The target was the SMP-LTD domain of mitochondrial distribution and morphology protein 34 from Uncinocarpus reesii. Its binding site combined hydrophobic strand residues with neighbouring loops and helical segments near both ends of the chain.

Target sequence: MAFNFNWSPLMADAGFYTRAQDLLTAALNKSPKPPIIVDDIAVTELNLGSIPPELEILEVGDLAEDRFRGIFKMSYSGDAFLTLKTRVQANPLNTFLITRPAYASPKPLAAASGLTIPLQITLSNFRLSGFVVLVFSKQKGITVVFRNDPLESLKVSSTFDSIPSVRDYLQREIEGQLRILFMDELPAIIHRLSL

Starting minibinder, 65 residues: RHITYSIEIFFARLYDDDGLGTYFVLVVRYYDEDDGVETTIIHVRRLFGNSNDDDNARVYVRRRR

Here is the predicted structure of the unmutated complex.
């Protein structure tokens, strides 16, 4: 099969990345958040990288002049990454784990309102595999649907990687939310981006 | 029936009437050995375009014996 898939033009379109980040941000905030997260989750950087997914056509199911439906075997082991920012609850009894006093910060004056601490999370080293259905039509745009949970693994990094209990908690919770994102939200995101 | 498919998917950055746009391109070529006809279908869609503009997507079809 002769297949060519080039991501480079997407990386050059700042408007596309802005819209993609906004849609991903909205999707990540639709599900209930873990209790430690006390603010909306914002996608602050999206980079698709230079290494595209590998796709193999398995079946052409619907083909007409104005529409296409195909089933592909997909695998990905590229260099995409995604940066998230949010805030986590800092219990005064537990603030020793998250921050040390920064005297430029008026933390004593803010204690009555509850303390929150910024959290930056980087998702990288994505490994995906599975079967995807690609539907394209002139009128309806592009839809990509995973027929299975495609997430094999990823790396979750944060400002709290040196704290194993927080690191392990974040790994579990973020993986769960990403599986929901890929299965339930990504088709709508891609469709909206194609319109 | 013997049908051979060739599929290309790529993105392109092109200037158009609305400025610099990003396009999704899907090229499907297939050859039906029973008919001896090669068909090429090219789907082109401007991403992040005006949702009310029917010109965001175009389809080109070519058949060659």
């Amino acid at each position: 099969m002769a297949f060519n898939f080039n991501w480079s033009p997407l990386m050059a379109d700042a408007g596309f990345y802005t819209r993609a980040q906004d849609l991903l941000t909205a999707a990540l905030n639709k599900s209930p958040k873990p209790p430690i997260i006390v603010d909306d989750i914002a996608v602050t950087e999206l980079n698709l990288g230079s290494i595209p997914p590998e796709l193999e056509i398995l079946e052409v199911g619907d083909l007409a002049e104005d529409r296409f439906r195909g089933i592909f075997k997909m695998s990905y082991s590229g260099d995409a990454f995604l940066t998230l920012k949010t805030r986590v609850q800092a219990n005064p009894l537990n603030t020793f784990l998250i921050t040390r006093p920064a005297y430029a910060s008026p933390k004593p004056l803010a204690a009555a309102s509850g303390l929150t601490i910024p959290l930056q999370i980087t998702l990288s080293n994505f490994r995906l595999s599975g079967f995807v259905v690609l539907v394209f039509s002139k009128q309806k745009g592009i839809t990509v649907v995973f027929r299975n949970d495609p997430l094999e693994s990823l790396k979750v990094s944060s400002t709290f990687d040196s704290i194993p209990s927080v690191r392990d908690y974040l790994q579990r919770e973020i993986e769960g939310q990403l599986r929901i994102l890929f299965m339930d939200e990504l088709p709508a995101i891609i469709h909206r981006l194609s319109l | 029936r013997h049908i051979t498919y060739s599929i290309e998917i790529f993105f392109a950055r092109l200037y158009d009437d609305d400025g610099l746009g990003t396009y999704f391109v899907l090229v499907v070529r297939y050859y039906d050995e029973d008919d001896g006809v090669e068909t090429t279908i090219i789907h082109v869609r401007r991403l992040f375009g005006n949702s009310n503009d029917d010109d965001n997507a175009r389809v080109y079809v070519r058949r060659r014996r």

The binder presented four strands to the site. The first lay against the target's N-terminal segment and reached target Ile57 and Phe72, the middle two covered target Leu63, Phe68 and Phe136, and the fourth met target Glu65 and Lys138. All structures and binding effects described here were computed, not measured. Each design was made by changing the best binder so far, termed the template, and was compared with it.

The first design combined H43F and V44L, and predicted binding was greatly improved. Binder His43 had rested against target Asp66, Arg67 and Phe136. Phenylalanine kept the latter two and added target Leu63 and Phe68, a hydrophobic setting that probably suited a nonpolar ring better than imidazole. Binder residue 44 only grazed target Phe136 in either form. Both changes entered the template.

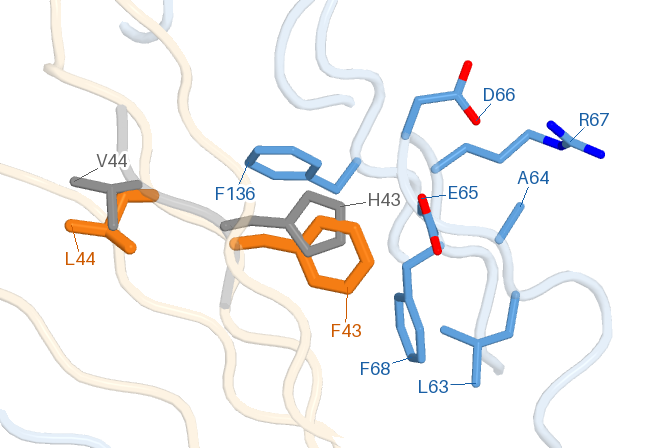
H43F and V44L near target Leu63, Arg67, Phe68 and Phe136, with old side chains in gray, new ones in orange and target residues in blue. Each close-up shows one of several predicted models, with close polar atoms joined by dashes; the description keeps to bonds found in a majority of the models.

With I42V and the reversion L44V, predicted binding was essentially unchanged, and the template was kept. Binder residue 42 had no stable contact, and residue 44 remained marginal. Since the leucine appeared dispensable, the preceding gain most likely came from H43F.

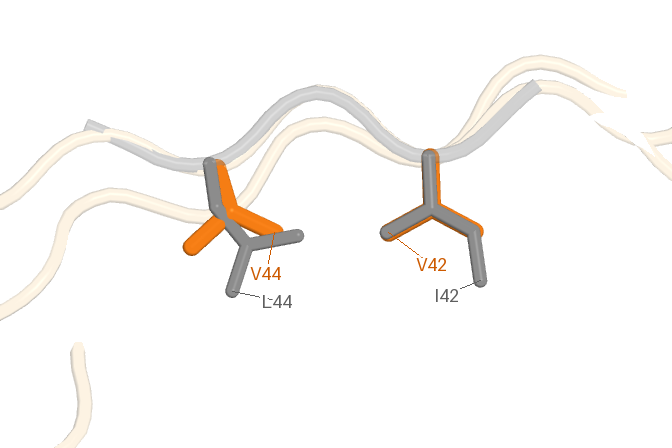
L44V and I42V, with no target residue near enough to be shown.

A design carrying I41R, R45V and V59F scored below the template. Binder Arg45 had both packed against the target and hydrogen-bonded to the backbone of target Lys138 and Ser194, whereas valine could only pack. Binder Arg41 added target Ala64, and binder Phe59 added target Asp66 and Lys138, but these broader contacts brought no net benefit.

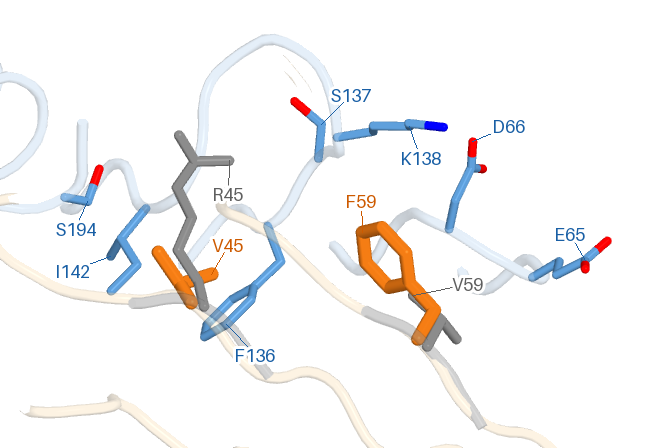
R45V and V59F beside target Glu65, Asp66, Phe136, Lys138 and Ser194.

Together, F10Y, S51G and R62Y were predicted to be harmless, though they were not adopted. Either ring at binder position 10 merely brushed target Asn4 and Asn6, and the other two positions had no lasting contact, consistent with a peripheral role.

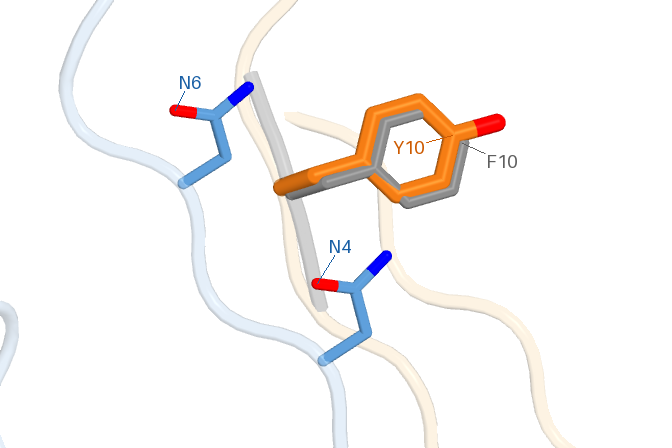
F10Y beside target Asn4 and Asn6.

The combination of S6E, Y31R and R45V scored about level with the template, which was retained. Only binder Val45, of the three, engaged the target, touching its Phe136, Ile142 and Ser194. The arginine's hydrogen bonds were thus not essential in this setting, perhaps because nonpolar packing persisted.

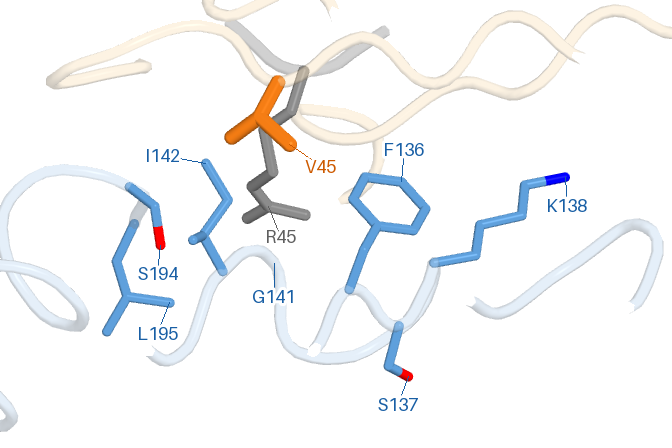
R45V among target Phe136, Lys138, Ile142 and Ser194.

Introducing S6W, F43Y and G49I made little difference to predicted affinity, and none was kept. Binder Tyr43 preserved the phenylalanine's packing and added hydrogen bonds to the backbone of target Ala64 and Arg67, which may only have repaid the cost of removing water from its hydroxyl. Binder Trp6 scarcely reached target Met1, while binder residue 49 kept its backbone hydrogen bond to target Leu195.

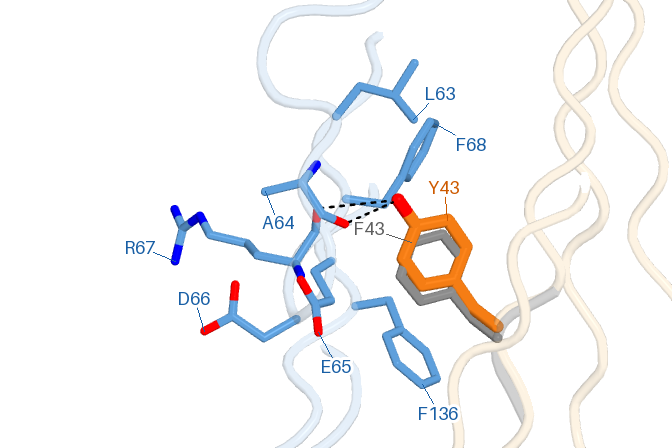
F43Y with target Leu63, Ala64, Arg67, Phe68 and Phe136.

The design with E8Q, L26Q and I42T was expected to be a much weaker binder. Binder Gln26 still lay on target Phe68, but placed a polar amide where leucine had offered hydrocarbon, and binder Ile7 and Ile9 both lost target Phe72. Because binder positions 8 and 42 made little or no contact, L26Q was the likeliest cause, although it was not tested alone.

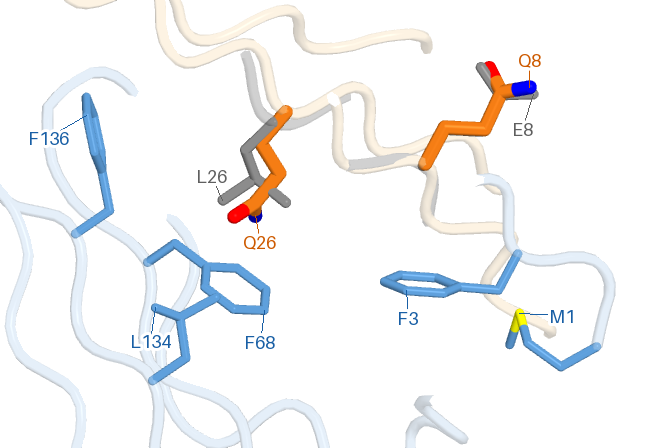
L26Q and E8Q with target Phe3, Phe68, Leu134 and Phe136.

When S6E, F10Y and R45V were combined, predicted binding stayed about the same, as did the template. Binder Glu6 formed a hydrogen bond to the backbone of target Met1, and binder Tyr10 stayed peripheral. Valine again replaced the arginine's mixed interactions with packing on target Phe136, Ile142 and Ser194.

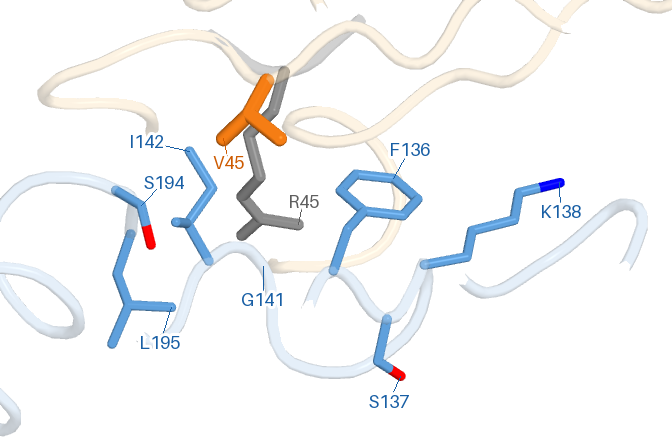
R45V shown with target Phe136, Gly141, Ile142 and Ser194.

Predicted affinity with V28W and A57H decreased. Binder Trp28 added target Val60 to the valine's partners, Leu63 and Phe68. Binder His57, replacing an alanine that touched only target Lys138, hydrogen-bonded to the backbone of target Asp66 and Lys138. However, binder Ile9 and Phe11 lost target Phe5, suggesting that the added bulk disturbed the fit of the first strand.

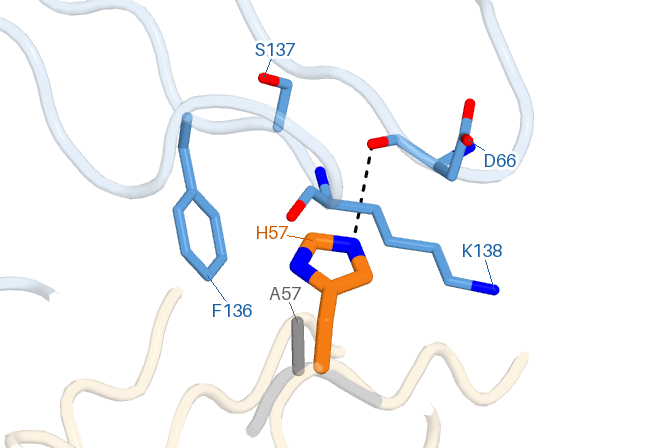
A57H beside target Asp66, Phe136, Ser137 and Lys138.

The changes I7Y, I9Y and R13E produced a design that scored far below the template. The binder isoleucines had between them contacted target Phe3, Phe5, Ile57, Phe68 and Phe72, and binder Arg13 had formed a salt bridge with target Asp13. The new complex could not be modelled reliably, so its contacts were unknown. Crowding by the larger, more polar tyrosines and repulsion between glutamate and aspartate were both plausible causes.

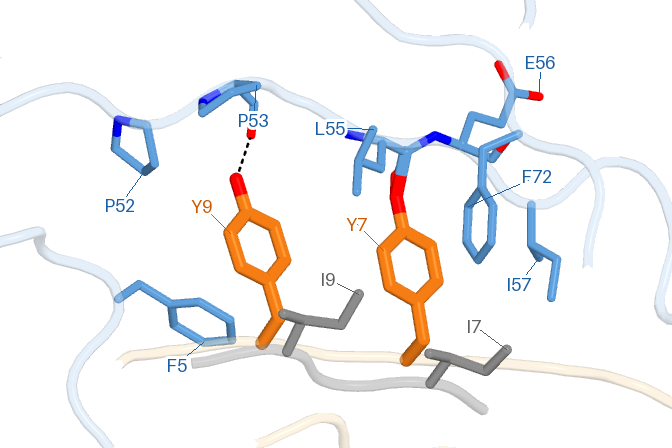
I7Y and I9Y with target Phe5, Leu55, Ile57 and Phe72.

As a set, F11W, F48D and N56W were predicted to be harmful. Binder Trp11 gained a backbone hydrogen bond with target Asn6 but lost target Pro9, and binder Asp48 gave up the phenylalanine's packing on target Arg19 and Leu193. Binder Trp56 newly reached target Phe136. Either loss of packing could have contributed, but the effects could not be separated.

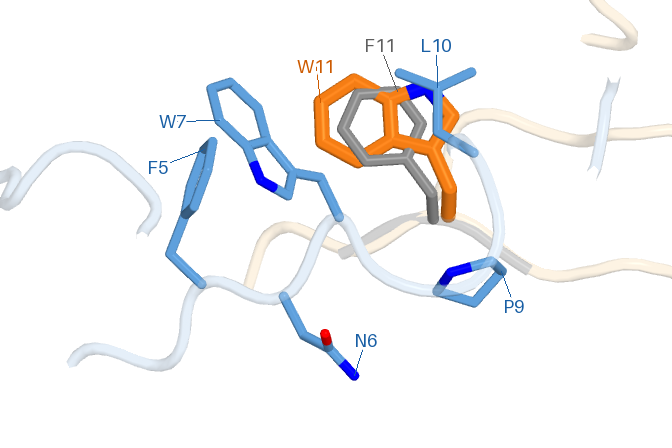
F11W against target Phe5, Asn6, Trp7, Pro9 and Leu10.

After Y5V, L44W and R45S, predicted binding was reduced. Binder Val5 hardly reached target Val60, on which the tyrosine had rested, and binder Trp44 found no new partner. Binder Ser45 kept a hydrogen bond to target Ser194 but lost the one to target Lys138, along with packing on target Gly141 and Ile142. The two shorter side chains probably covered too little of the site.

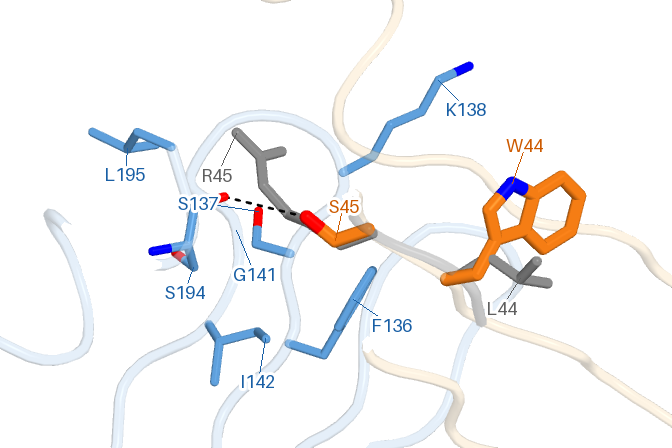
R45S and L44W near target Phe136, Lys138, Ile142 and Ser194.

Combining V28M, F43L and G49M was expected to give a weaker binder. Binder Leu43 retained only target Phe136, losing the ring's contacts with target Leu63, Arg67 and Phe68, which suggested that hydrophobicity alone was insufficient there. Binder Met28 extended to target Val60, as tryptophan had, and binder Met49 left the backbone bond to target Leu195 intact.

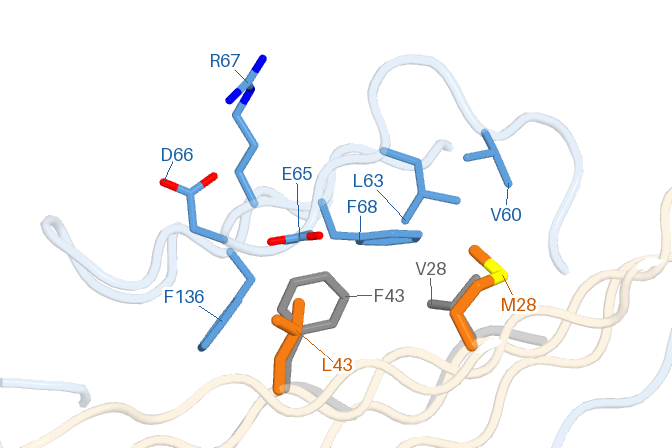
F43L and V28M among target Val60, Leu63, Arg67, Phe68 and Phe136.

The design containing S6E, V37T and R45V scored below the template. Binder Glu6 touched target Ala2, binder Thr37 made no stable contact, and binder Val45 again packed without hydrogen bonds. Elsewhere, binder Ile7 lost target Phe68. As S6E and R45V had twice been tolerated together, the contacts did not clearly explain this result.

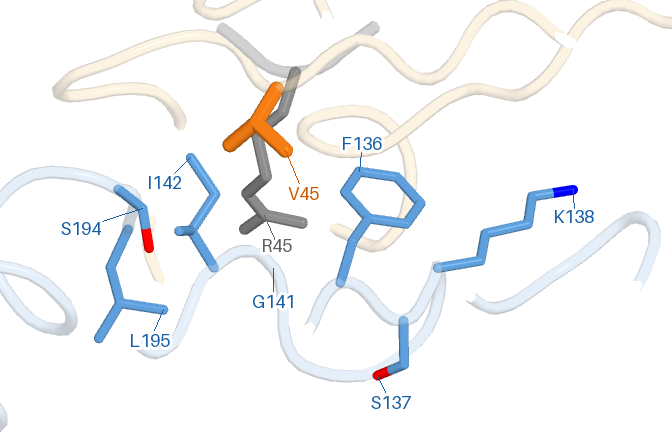
R45V alongside target Phe136, Gly141, Ile142 and Ser194.

With I42V, R45F and S51A, predicted affinity decreased. Of these binder positions, only 45 was at the interface, where phenylalanine lay on target Gly141, Ile142 and Ser194 but lost target Phe136 and the arginine's hydrogen bonds. A rigid ring appeared poorly matched to this mixture of backbone groups and nonpolar surface.

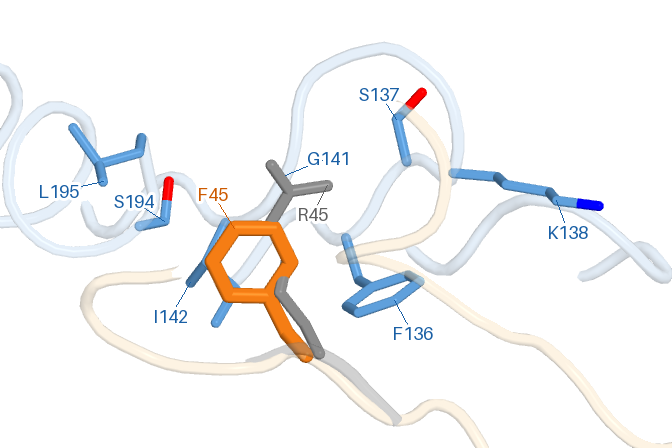
R45F near target Phe136, Gly141, Ile142 and Ser194.

The pair I7L and A57L was predicted to be harmful. Each leucine kept the earlier contacts, with binder Leu7 adding target Phe3 and binder Leu57 adding target Phe136. Yet binder Ile9, Phe11 and Arg45 lost target Phe72, Phe5 and Ile142, respectively. Altered branching or greater bulk may have gained local contact at the expense of the wider fit.

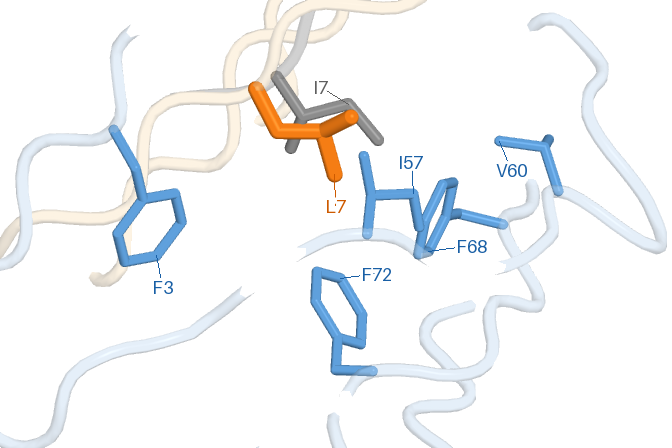
I7L among target Phe3, Ile57, Phe68 and Phe72.

Changing the first strand by S6L, E8Q and F10N slightly improved predicted binding. Unlike the serine, binder Leu6 packed against target Met1, while binder Gln8 and Asn10 only skimmed the target's N-terminal segment. Binder Thr22 also gained contact with target Asp13. The small benefit could not be assigned to one change, and all three passed into the template.

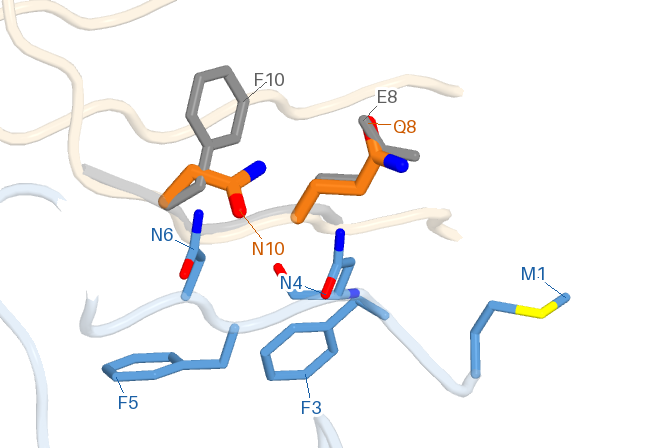
F10N and E8Q beside target Met1, Phe3, Asn4, Phe5 and Asn6.

On this template, F11V, F43I and F48Y caused a large decrease in predicted affinity. Binder Ile43 made only glancing contacts where the ring had been firmly seated, echoing the result with leucine. Binder Val11 lost target Phe5, binder Tyr48 lost target Gly15 and Phe16, and the salt bridge to target Asp13 disappeared. Several parts of the interface had probably suffered at once.

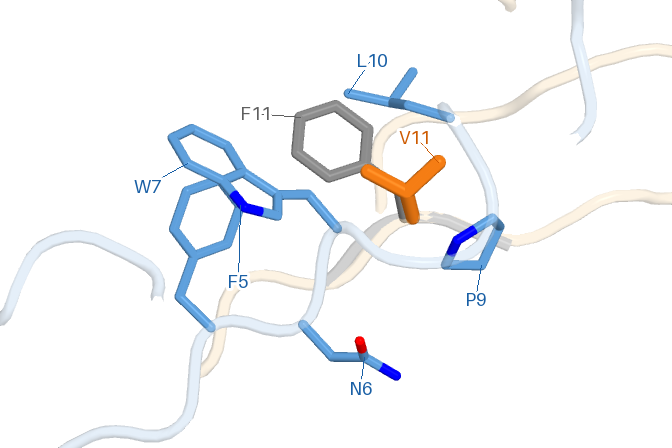
F11V with target Phe5, Asn6, Trp7, Pro9 and Leu10.

The design bearing L26M, I41W and F48D was expected to be a stronger binder and became the template. Binder Met26 maintained nonpolar contact with target Phe68, and binder Trp41 spread from target Leu63 onto Ala64 and Glu65. Binder Asp48 exchanged packing on target Gly15, Phe16, Arg19 and Leu193 for a hydrogen bond from its backbone to that arginine. The broad indole was a plausible source of the gain, particularly as F48D had also appeared in a lower-scoring design, but no variant isolated it.

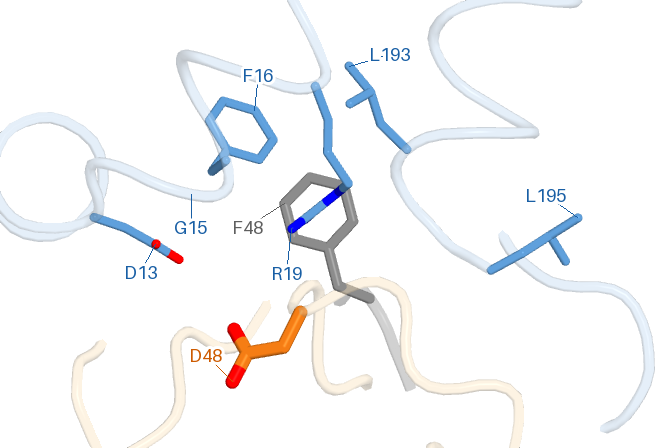
F48D near target Gly15, Phe16, Arg19 and Leu193.

This design was the best overall, carrying S6L, E8Q, F10N, L26M, I41W, H43F, V44L and F48D. It scored far above the starting binder, and its interface was predicted with moderate confidence.

Final sequence: RHITYLIQINFARLYDDDGLGTYFVMVVRYYDEDDGVETTWIFLRRLDGNSNDDDNARVYVRRRR

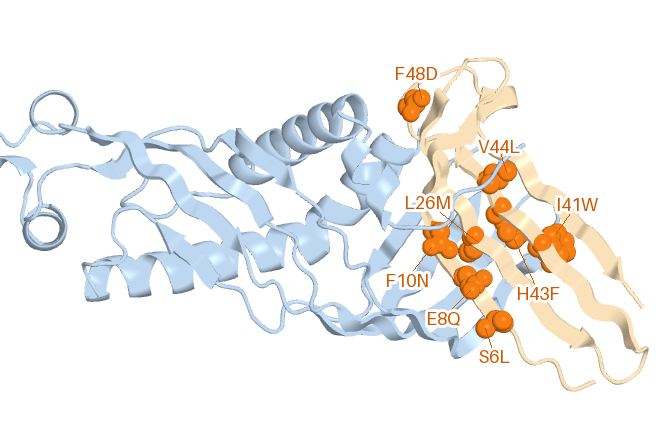
The final complex, with the target in pale blue, the binder in pale orange and side chains that differ from the start as orange spheres.

Overall, the predictions favored a closely fitted nonpolar face over target Leu63, Phe68, Phe72 and Phe136. The clearest preference was for phenylalanine or tyrosine at binder position 43, supported by leucine or methionine at 26 and, less certainly, tryptophan at 41. The best designs retained binder Ile7, Ile9 and Phe11 along the first strand, with binder Arg13 opposite target Asp13. Arginine at binder position 45 supplied both packing and hydrogen bonds, and valine was only sometimes tolerated in its place.

Although the changes were assessed in groups, the predictions argued against a polar amide at binder position 26, aliphatic side chains at 43, serine or phenylalanine at 45, and tyrosines at 7 and 9 combined with an acid at 13. They also favored keeping binder Val28 and Ala57 small, since designs that enlarged them gained contacts locally but lost others along the first strand.